A minibinder against a CopG-family protein from Maricaulaceae

The binder covers a strip of β-strands, an adjoining loop and parts of nearby helices on its target, a CopG-family DNA-binding protein from Maricaulaceae. It is an 87-residue helical minibinder that meets this surface with helices 1 and 4. All structures and binding effects here are model predictions, and experiments might show something different.

Target sequence: MSAPFIAIVHRDAEDVFGAFFPDVPGCYASGSTLDTLLHDAAHALRAHLDALEDFGKPLPAARSLQAVMEDPALDDDRADAFVIVPVSPLARAGKPKRININVDEFALERIDRAARKAGLSRSRFLVESALQATSER

Starting binder: SDALERFESLDFFLYRVGGGELAEEIRERLKEDIGEDVEAAVEAIREIKKEFKEERKEEGEDVGSSPRDRFVLRFLKRVEKDLEALL

Predicted complex (target, then binder):
Amino acid sequence: MSAPFIAIVHRDAEDVFGAFFPDVPGCYASGSTLDTLLHDAAHALRAHLDALEDFGKPLPAARSLQAVMEDPALDDDRADAFVIVPVSPLARAGKPKRININVDEFALERIDRAARKAGLSRSRFLVESALQATSER
Amino acid sequence: SDALERFESLDFFLYRVGGGELAEEIRERLKEDIGEDVEAAVEAIREIKKEFKEERKEEGEDVGSSPRDRFVLRFLKRVEKDLEALL
């Protein structure tokens, strides 16, 4: 599981957010809202880290928020920042695998209702719910 | 193309924050220069930054007087630093 990297986020006057990562040179994110920016940031980190691995480059080491806030080389970068926050890379996408499971018919009915309410397919709902449970542990 | 792939998020970022015309200019210059070496890419970014400032002067505006200009310049400076770190 990758450690989070600190993003320094700036906003112009026109609802454009931009961010970079002091510890991941060359990785940038943008969005029309803070939420979409943070989503883009997680994707950008994942793509960048995967590219570094594909080219055999060492992976960057994440510093703590405190270390980033105290680094004098970043004084100008932190000036007028909208927010400075940790961002975890999006989970690495694996090769899809087919599995078979046995599910009680009444449990399956409940699962299908919850998936429909969430706007997800059965498969996506099962995967996302299980992964969320691992994060909450 | 190796270096260009490591800067993949920069291309999308520039489209969103710089507008179409600026982003296209930056993309074309970086494709030419990164294909040869990182030092040439650093010089390309420095030229883009200089031209951005000169365009603001020609329009009678003080560079850095608008939040948009400061935002764009901040990220051009960051890109320059990130490329220099590869030398």

Every mutation is in the binder, and each mutant is made from and compared with the best design so far.

(1) V17F/F71M is predicted to bind worse. Binder V17 in helix 1 only grazes target V16, while F71 in helix 4 lies across target H10, R11, D12, V16 and G18. The mutant cannot be placed reliably, so neither the added ring nor the lost one can be singled out.

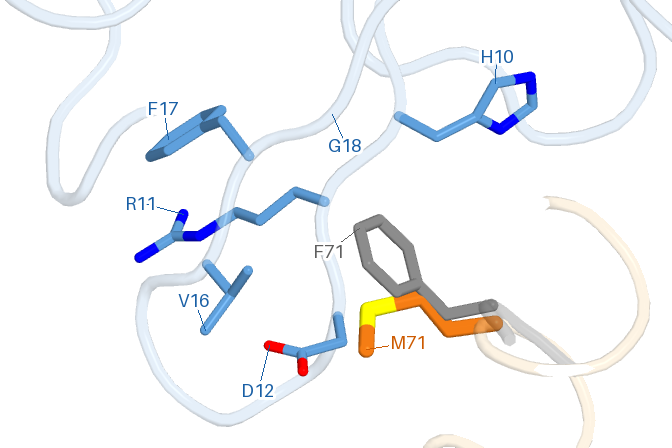
F71M near target H10, R11, D12 and V16, with the mutant overlaid on the earlier pose, the old side chain gray, the new one orange and target residues blue. Throughout, dashed lines are the polar contacts of just the one model drawn; the text goes by what most predictions agree on, which may be fewer bonds.

(2) With L10Q, predicted affinity is much lower. The helix 1 leucine rests against target Y28, and with glutamine no dependable binding mode emerges. A polar amide is probably a poor substitute for a hydrocarbon against this aromatic ring.

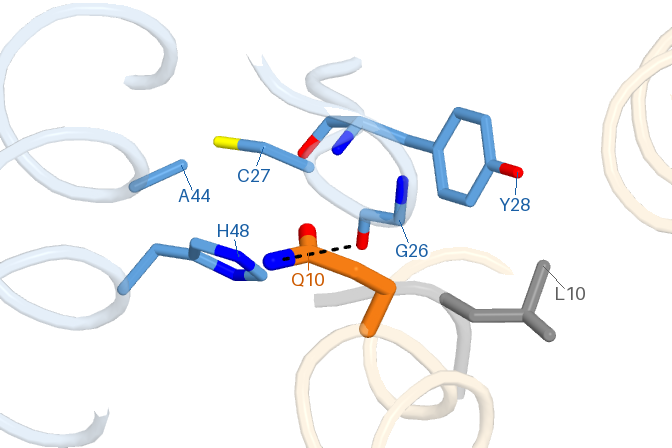
L10Q with target G26, Y28 and H48.

(3) E36G is predicted to boost binding. The position lies in a binder loop and has no lasting contact with the target before or after, so contacts do not explain the gain. Glycine may ease the turn of the loop. The mutation is carried forward.

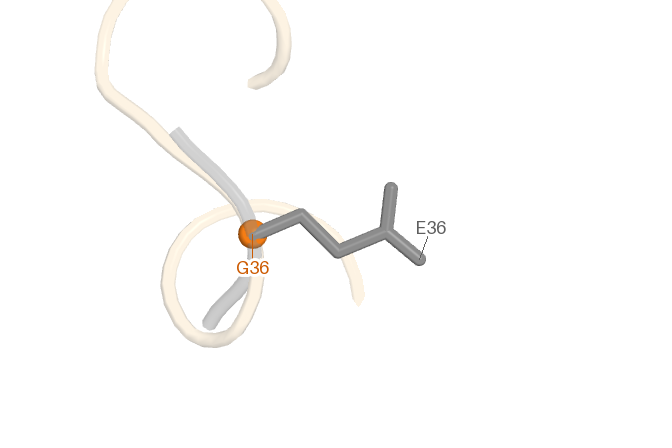
E36G, with the old binder overlaid on the new pose and no target residue close enough to draw.

(4) V17F/F71M, now on the E36G background, is predicted to bind much worse. Binder V17 again just brushes target V16, and the patch under binder F71 also includes target F17. The mutant's placement is once more uncertain, leaving the two effects unresolved.

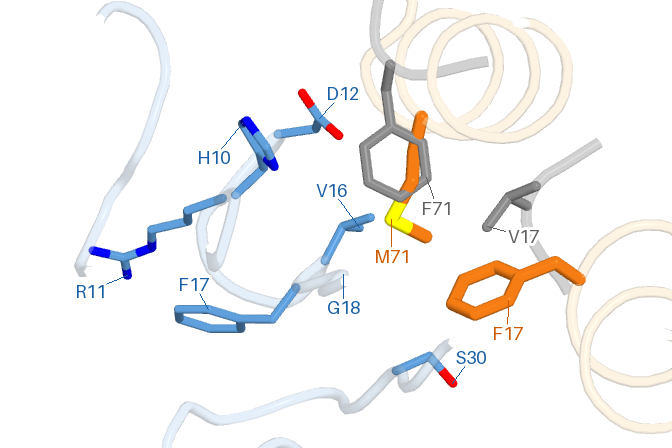
V17F/F71M with target H10, R11, D12, V16, F17 and S30.

(5) F13M/Y15D is predicted to diminish binding. In helix 1, binder F13 lies against target Y28 and A29, whereas methionine leaves Y28 and meets A29 and S30. Binder Y15 leans on target R116, which aspartate hardly reaches despite its opposite charge. Both mutations remove an aromatic contact, and either could be responsible.

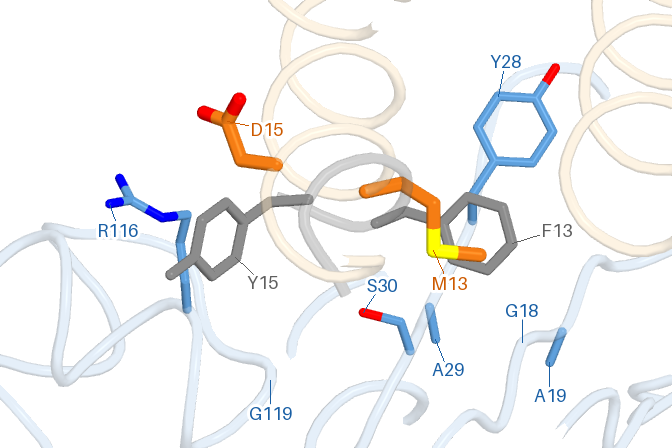
F13M/Y15D with target Y28, A29, S30 and R116.

(6) Predicted affinity is far lower for E8D/R16I/R74Y. In helix 1, binder E8 skims target A51 and R16 rests on target S30. Binder R74 in helix 4 hydrogen-bonds to target H10 and the backbone of D76 and A79, a network that tyrosine is unlikely to reproduce. That loss is a plausible cause, but the mutations are not separated and the mutant has no reliable pose.

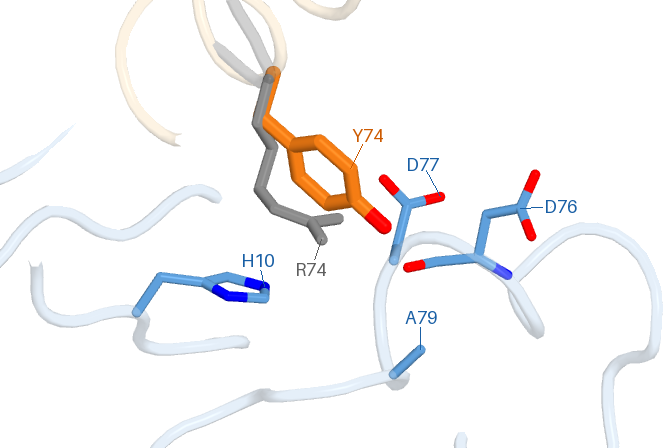
R74Y near target H10, D76 and A79, with the mutant overlaid on the earlier pose.

(7) F13V is predicted to bind far worse. The binder's phenylalanine covers target Y28 and A29, and the valine mutant cannot be positioned with confidence. Valine is hydrophobic but short and β-branched, so it probably lacks the reach and also suits the helix less well. Together with mutant 5, this suggests a preference for a large, flat side chain.

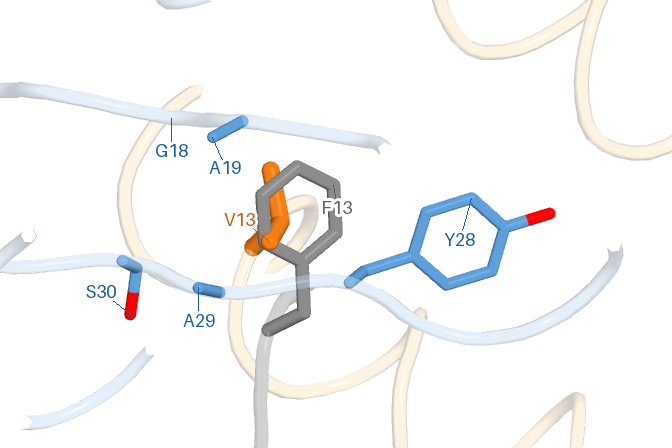
F13V with target G18, Y28, A29 and S30.

(8) S9N leaves predicted affinity about the same. The helix 1 serine lightly touches target G26, C27 and Y28, while asparagine contacts target S121, and binder F75 loses target F20. Either small polar residue seems acceptable here, and serine stays.

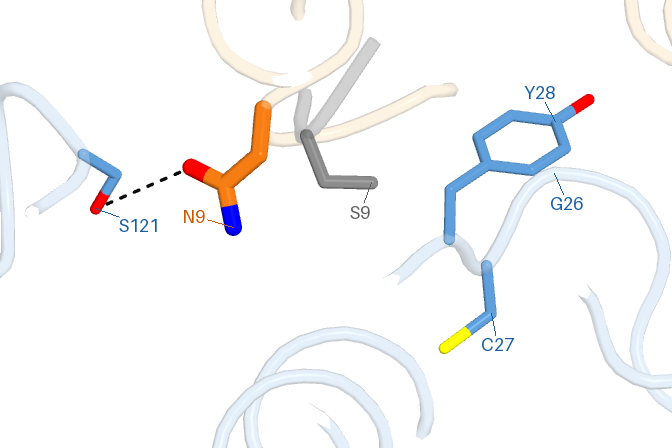
S9N with target G26, C27, Y28 and S121.

(9) D2E/R16K/R27L is predicted to bind about equally well. Binder positions 2 in helix 1 and 27 in helix 2 make no persistent target contact in either form. Lysine at 16 keeps the positive charge and the contact with target S30, which may explain the tolerance, although binder F75 again loses target F20. None of the mutations is kept.

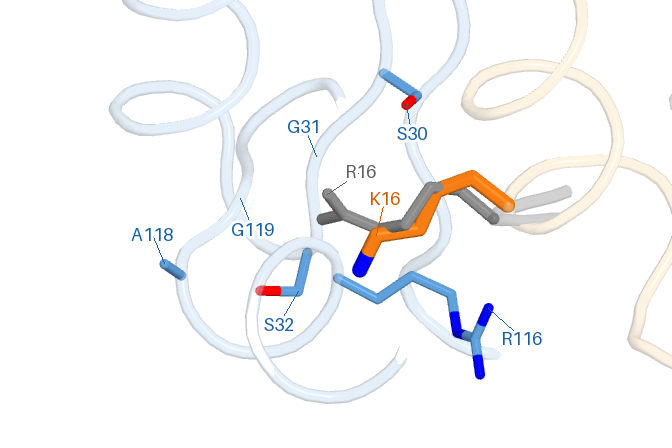
R16K with target S30, G31, S32 and R116.

(10) For F71M alone, predicted affinity is lower. Methionine retains most of the strand patch under the phenylalanine but loses target D12, and the binder shifts. Binder R68 gives up its salt bridge with D12 to binder R70, and binder R74 loses its hydrogen bond to target H10. On this background, the rigid ring seems to position helix 4 better than a flexible chain does.

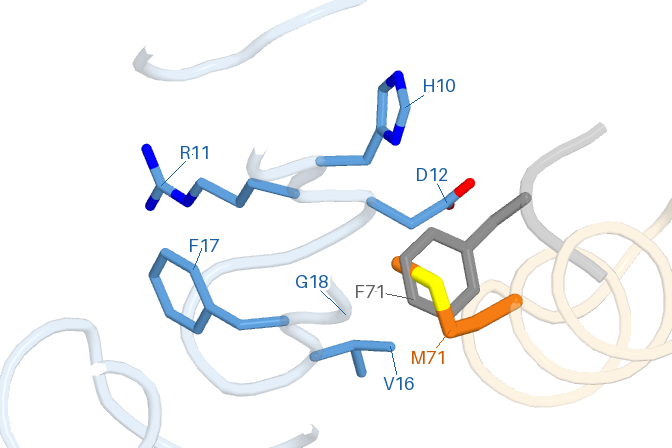
F71M with target H10, R11, D12, V16, F17 and G18.

(11) V79G/A85L is predicted to boost binding greatly. Both sites are in helix 4. Glycine gives up most of valine's contact with target Y28, while leucine reaches target P25, with which alanine had no steady contact. In helix 1, binder R6 gains target P25, S9 settles against Y28 and E5 forms a salt bridge with target K57, though a few contacts elsewhere are lost. Leucine may add a hydrophobic anchor and glycine may make room around Y28, but their contributions cannot be separated. Both are carried forward.

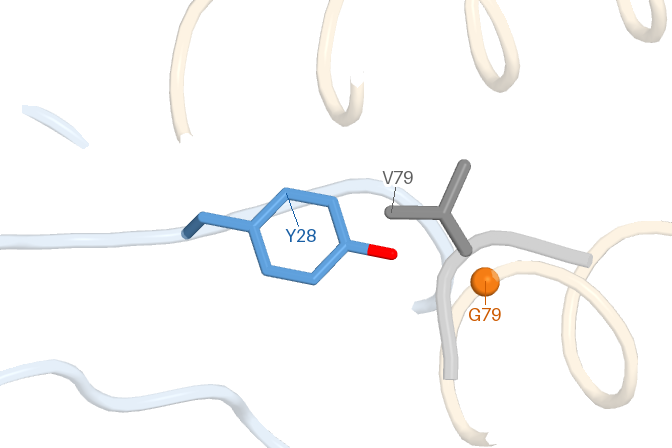
V79G with target Y28.

(12) L10F/F71L is predicted to bind much worse. Phenylalanine at binder position 10 still meets target Y28, but leucine at 71 retains only target H10 and V16 from the broad strand patch. Binder F13 loses target A29, and the salt bridges from binder D2 and E5 to target K57 disappear. Leucine may be too short at 71, and the ring at 10 may displace helix 1.

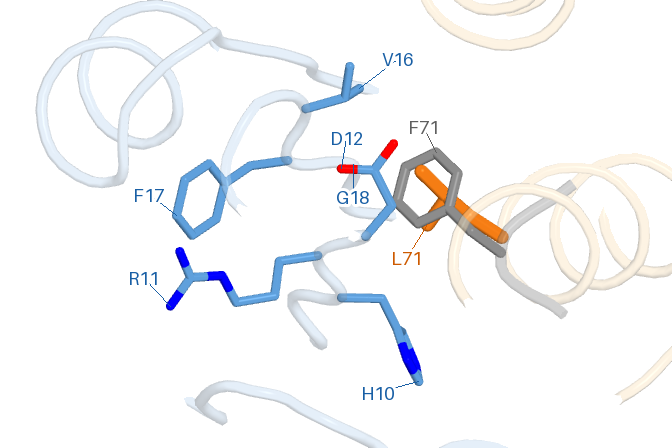
F71L with target H10, R11, D12, V16, F17 and G18.

(13) With L10I/D82S, predicted affinity is far lower. Binder L10 lies against target Y28, and D82 in helix 4 contacts target P25 while hydrogen-bonding to Y28 and the G26 backbone. The mutant has no trustworthy pose. Serine is probably too short to make both bonds, and isoleucine branches differently from leucine, so either mutation could matter.

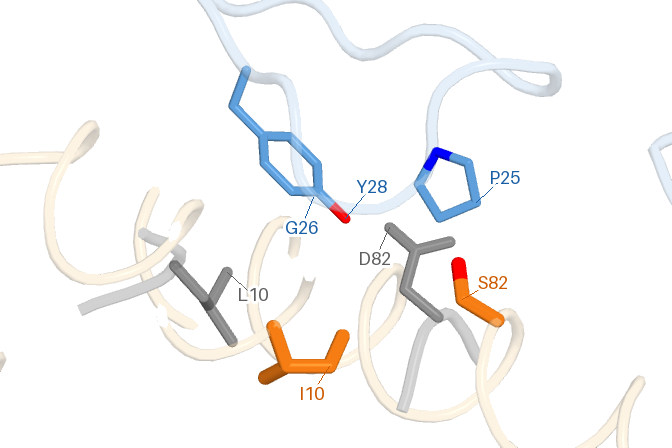
L10I/D82S with target P25, G26 and Y28.

(14) P67K/F75M/L85I is predicted to diminish binding sharply. All three sites lie in helix 4. Lysine at 67 keeps the contact with target A13, and isoleucine at 85 keeps target P25. Methionine at 75 holds target F20 and Y28 but loses G18 and A19, and binder F71 loses target R11 and V16. Thinner coverage of the strands is a likely cause, though no mutation is tested alone.

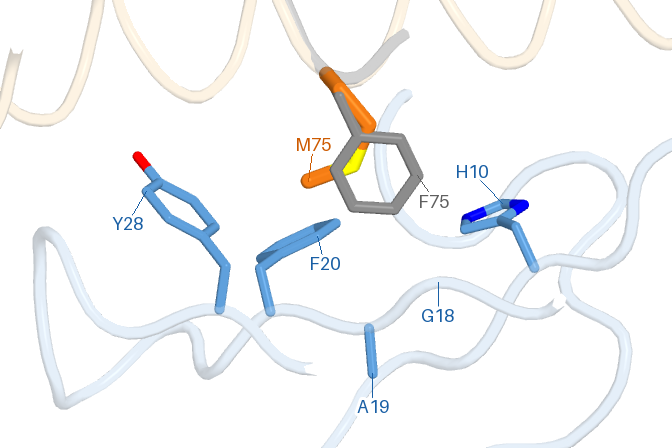
F75M with target G18, A19, F20 and Y28.

(15) Predicted affinity is higher for E5L/R68K/F71M. In helix 1, leucine trades the glutamate's salt bridge with target K57 for contacts with H48, A51, L52 and F55, a largely nonpolar patch on a target helix. In helix 4, lysine at 68 rests on target V16 instead of pairing with D12. Methionine at 71 also leaves D12, which binder P67 and R70 now contact. Because F71M alone is unfavorable in mutant 10, the new hydrophobic contact at 5 is a plausible source of the gain, but it is not isolated and the background differs. All three mutations are carried forward.

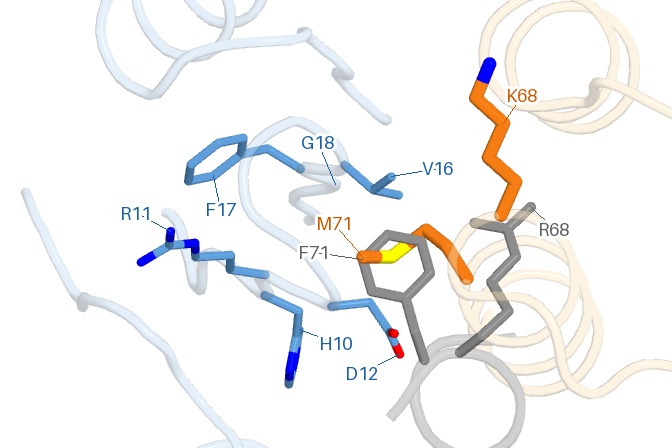
R68K/F71M with target H10, R11, D12, V16, F17 and G18.

(16) V17F on its own is predicted to bind worse. The binder's valine only brushes target V16 and S30, whereas phenylalanine lies firmly against both, and binder P67 also gains target V16. The added contacts do not explain the loss. The ring may crowd this edge, which would also fit mutants 1 and 4.

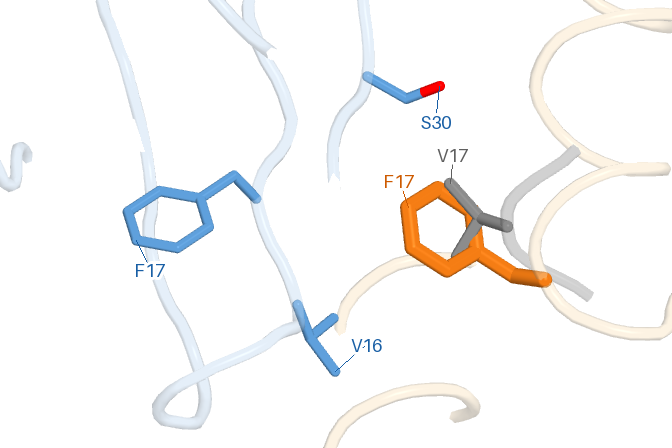
V17F with target V16, F17 and S30.

(17) D2E makes little difference to predicted binding. The aspartate near the start of helix 1 grazes target L52 and F55, and the longer glutamate rests against L52. As in mutant 9, either acid seems tolerated at this peripheral site, and aspartate stays.

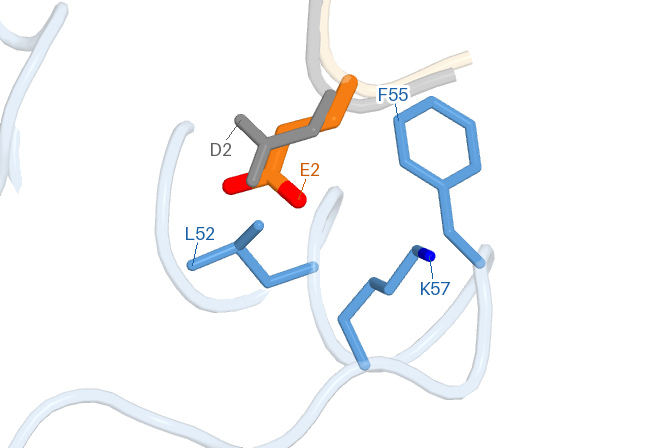
D2E with target L52, F55 and K57.

The best design overall is mutant 15, which carries E5L/E36G/R68K/F71M/V79G/A85L. It is predicted to bind far better than the starting binder, and its interface is modelled with confidence.

Final binder: SDALLRFESLDFFLYRVGGGELAEEIRERLKEDIGGDVEAAVEAIREIKKEFKEERKEEGEDVGSSPKDRMVLRFLKRGEKDLELLL

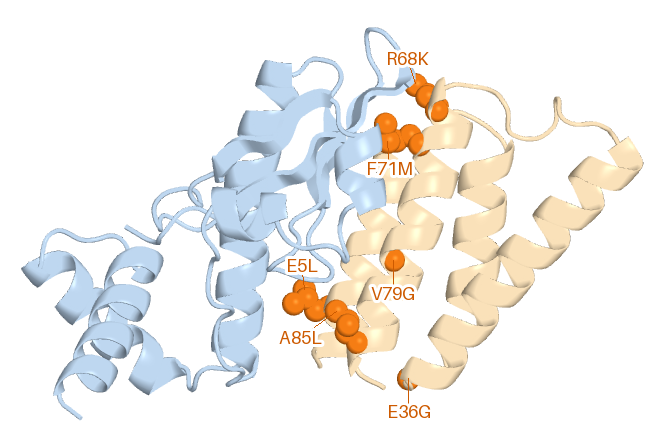
The final complex, with the target pale blue, the binder pale orange and the side chains that differ from the start as orange spheres.

The predictions favor a hydrophobic center over target Y28 and the neighboring strands. Leucine at binder position 10 and phenylalanine at 13 have the most direct support, since single replacements at each greatly lower predicted affinity. Binder F75 spans target G18, A19, F20 and Y28, and position 71 appears to need a side chain that covers the patch around target H10 and V16. Phenylalanine is preferred there in the only direct comparison, although methionine serves in the final design. At the edges, the favored combinations place binder L5 against target H48, A51, L52 and F55, and binder L85 against target P25, with glycine at 79. Glycine is also favored at loop position 36, away from the interface.

Around this center, the final model uses charged side chains matched to the target's polar groups. Binder R16, R70, R74 and R78 pair with target D40, D12, D80 and D77, respectively, R74 also hydrogen-bonds to target H10, and binder D82 bonds to target G26 and Y28. None of these is tested alone. The predictions argue against a polar residue at binder position 10, a short one at 13 and a bulky ring at 17. Less directly, they disfavor other hydrophobic shapes at 10, leucine at 71, and replacing binder R74, F75 or D82.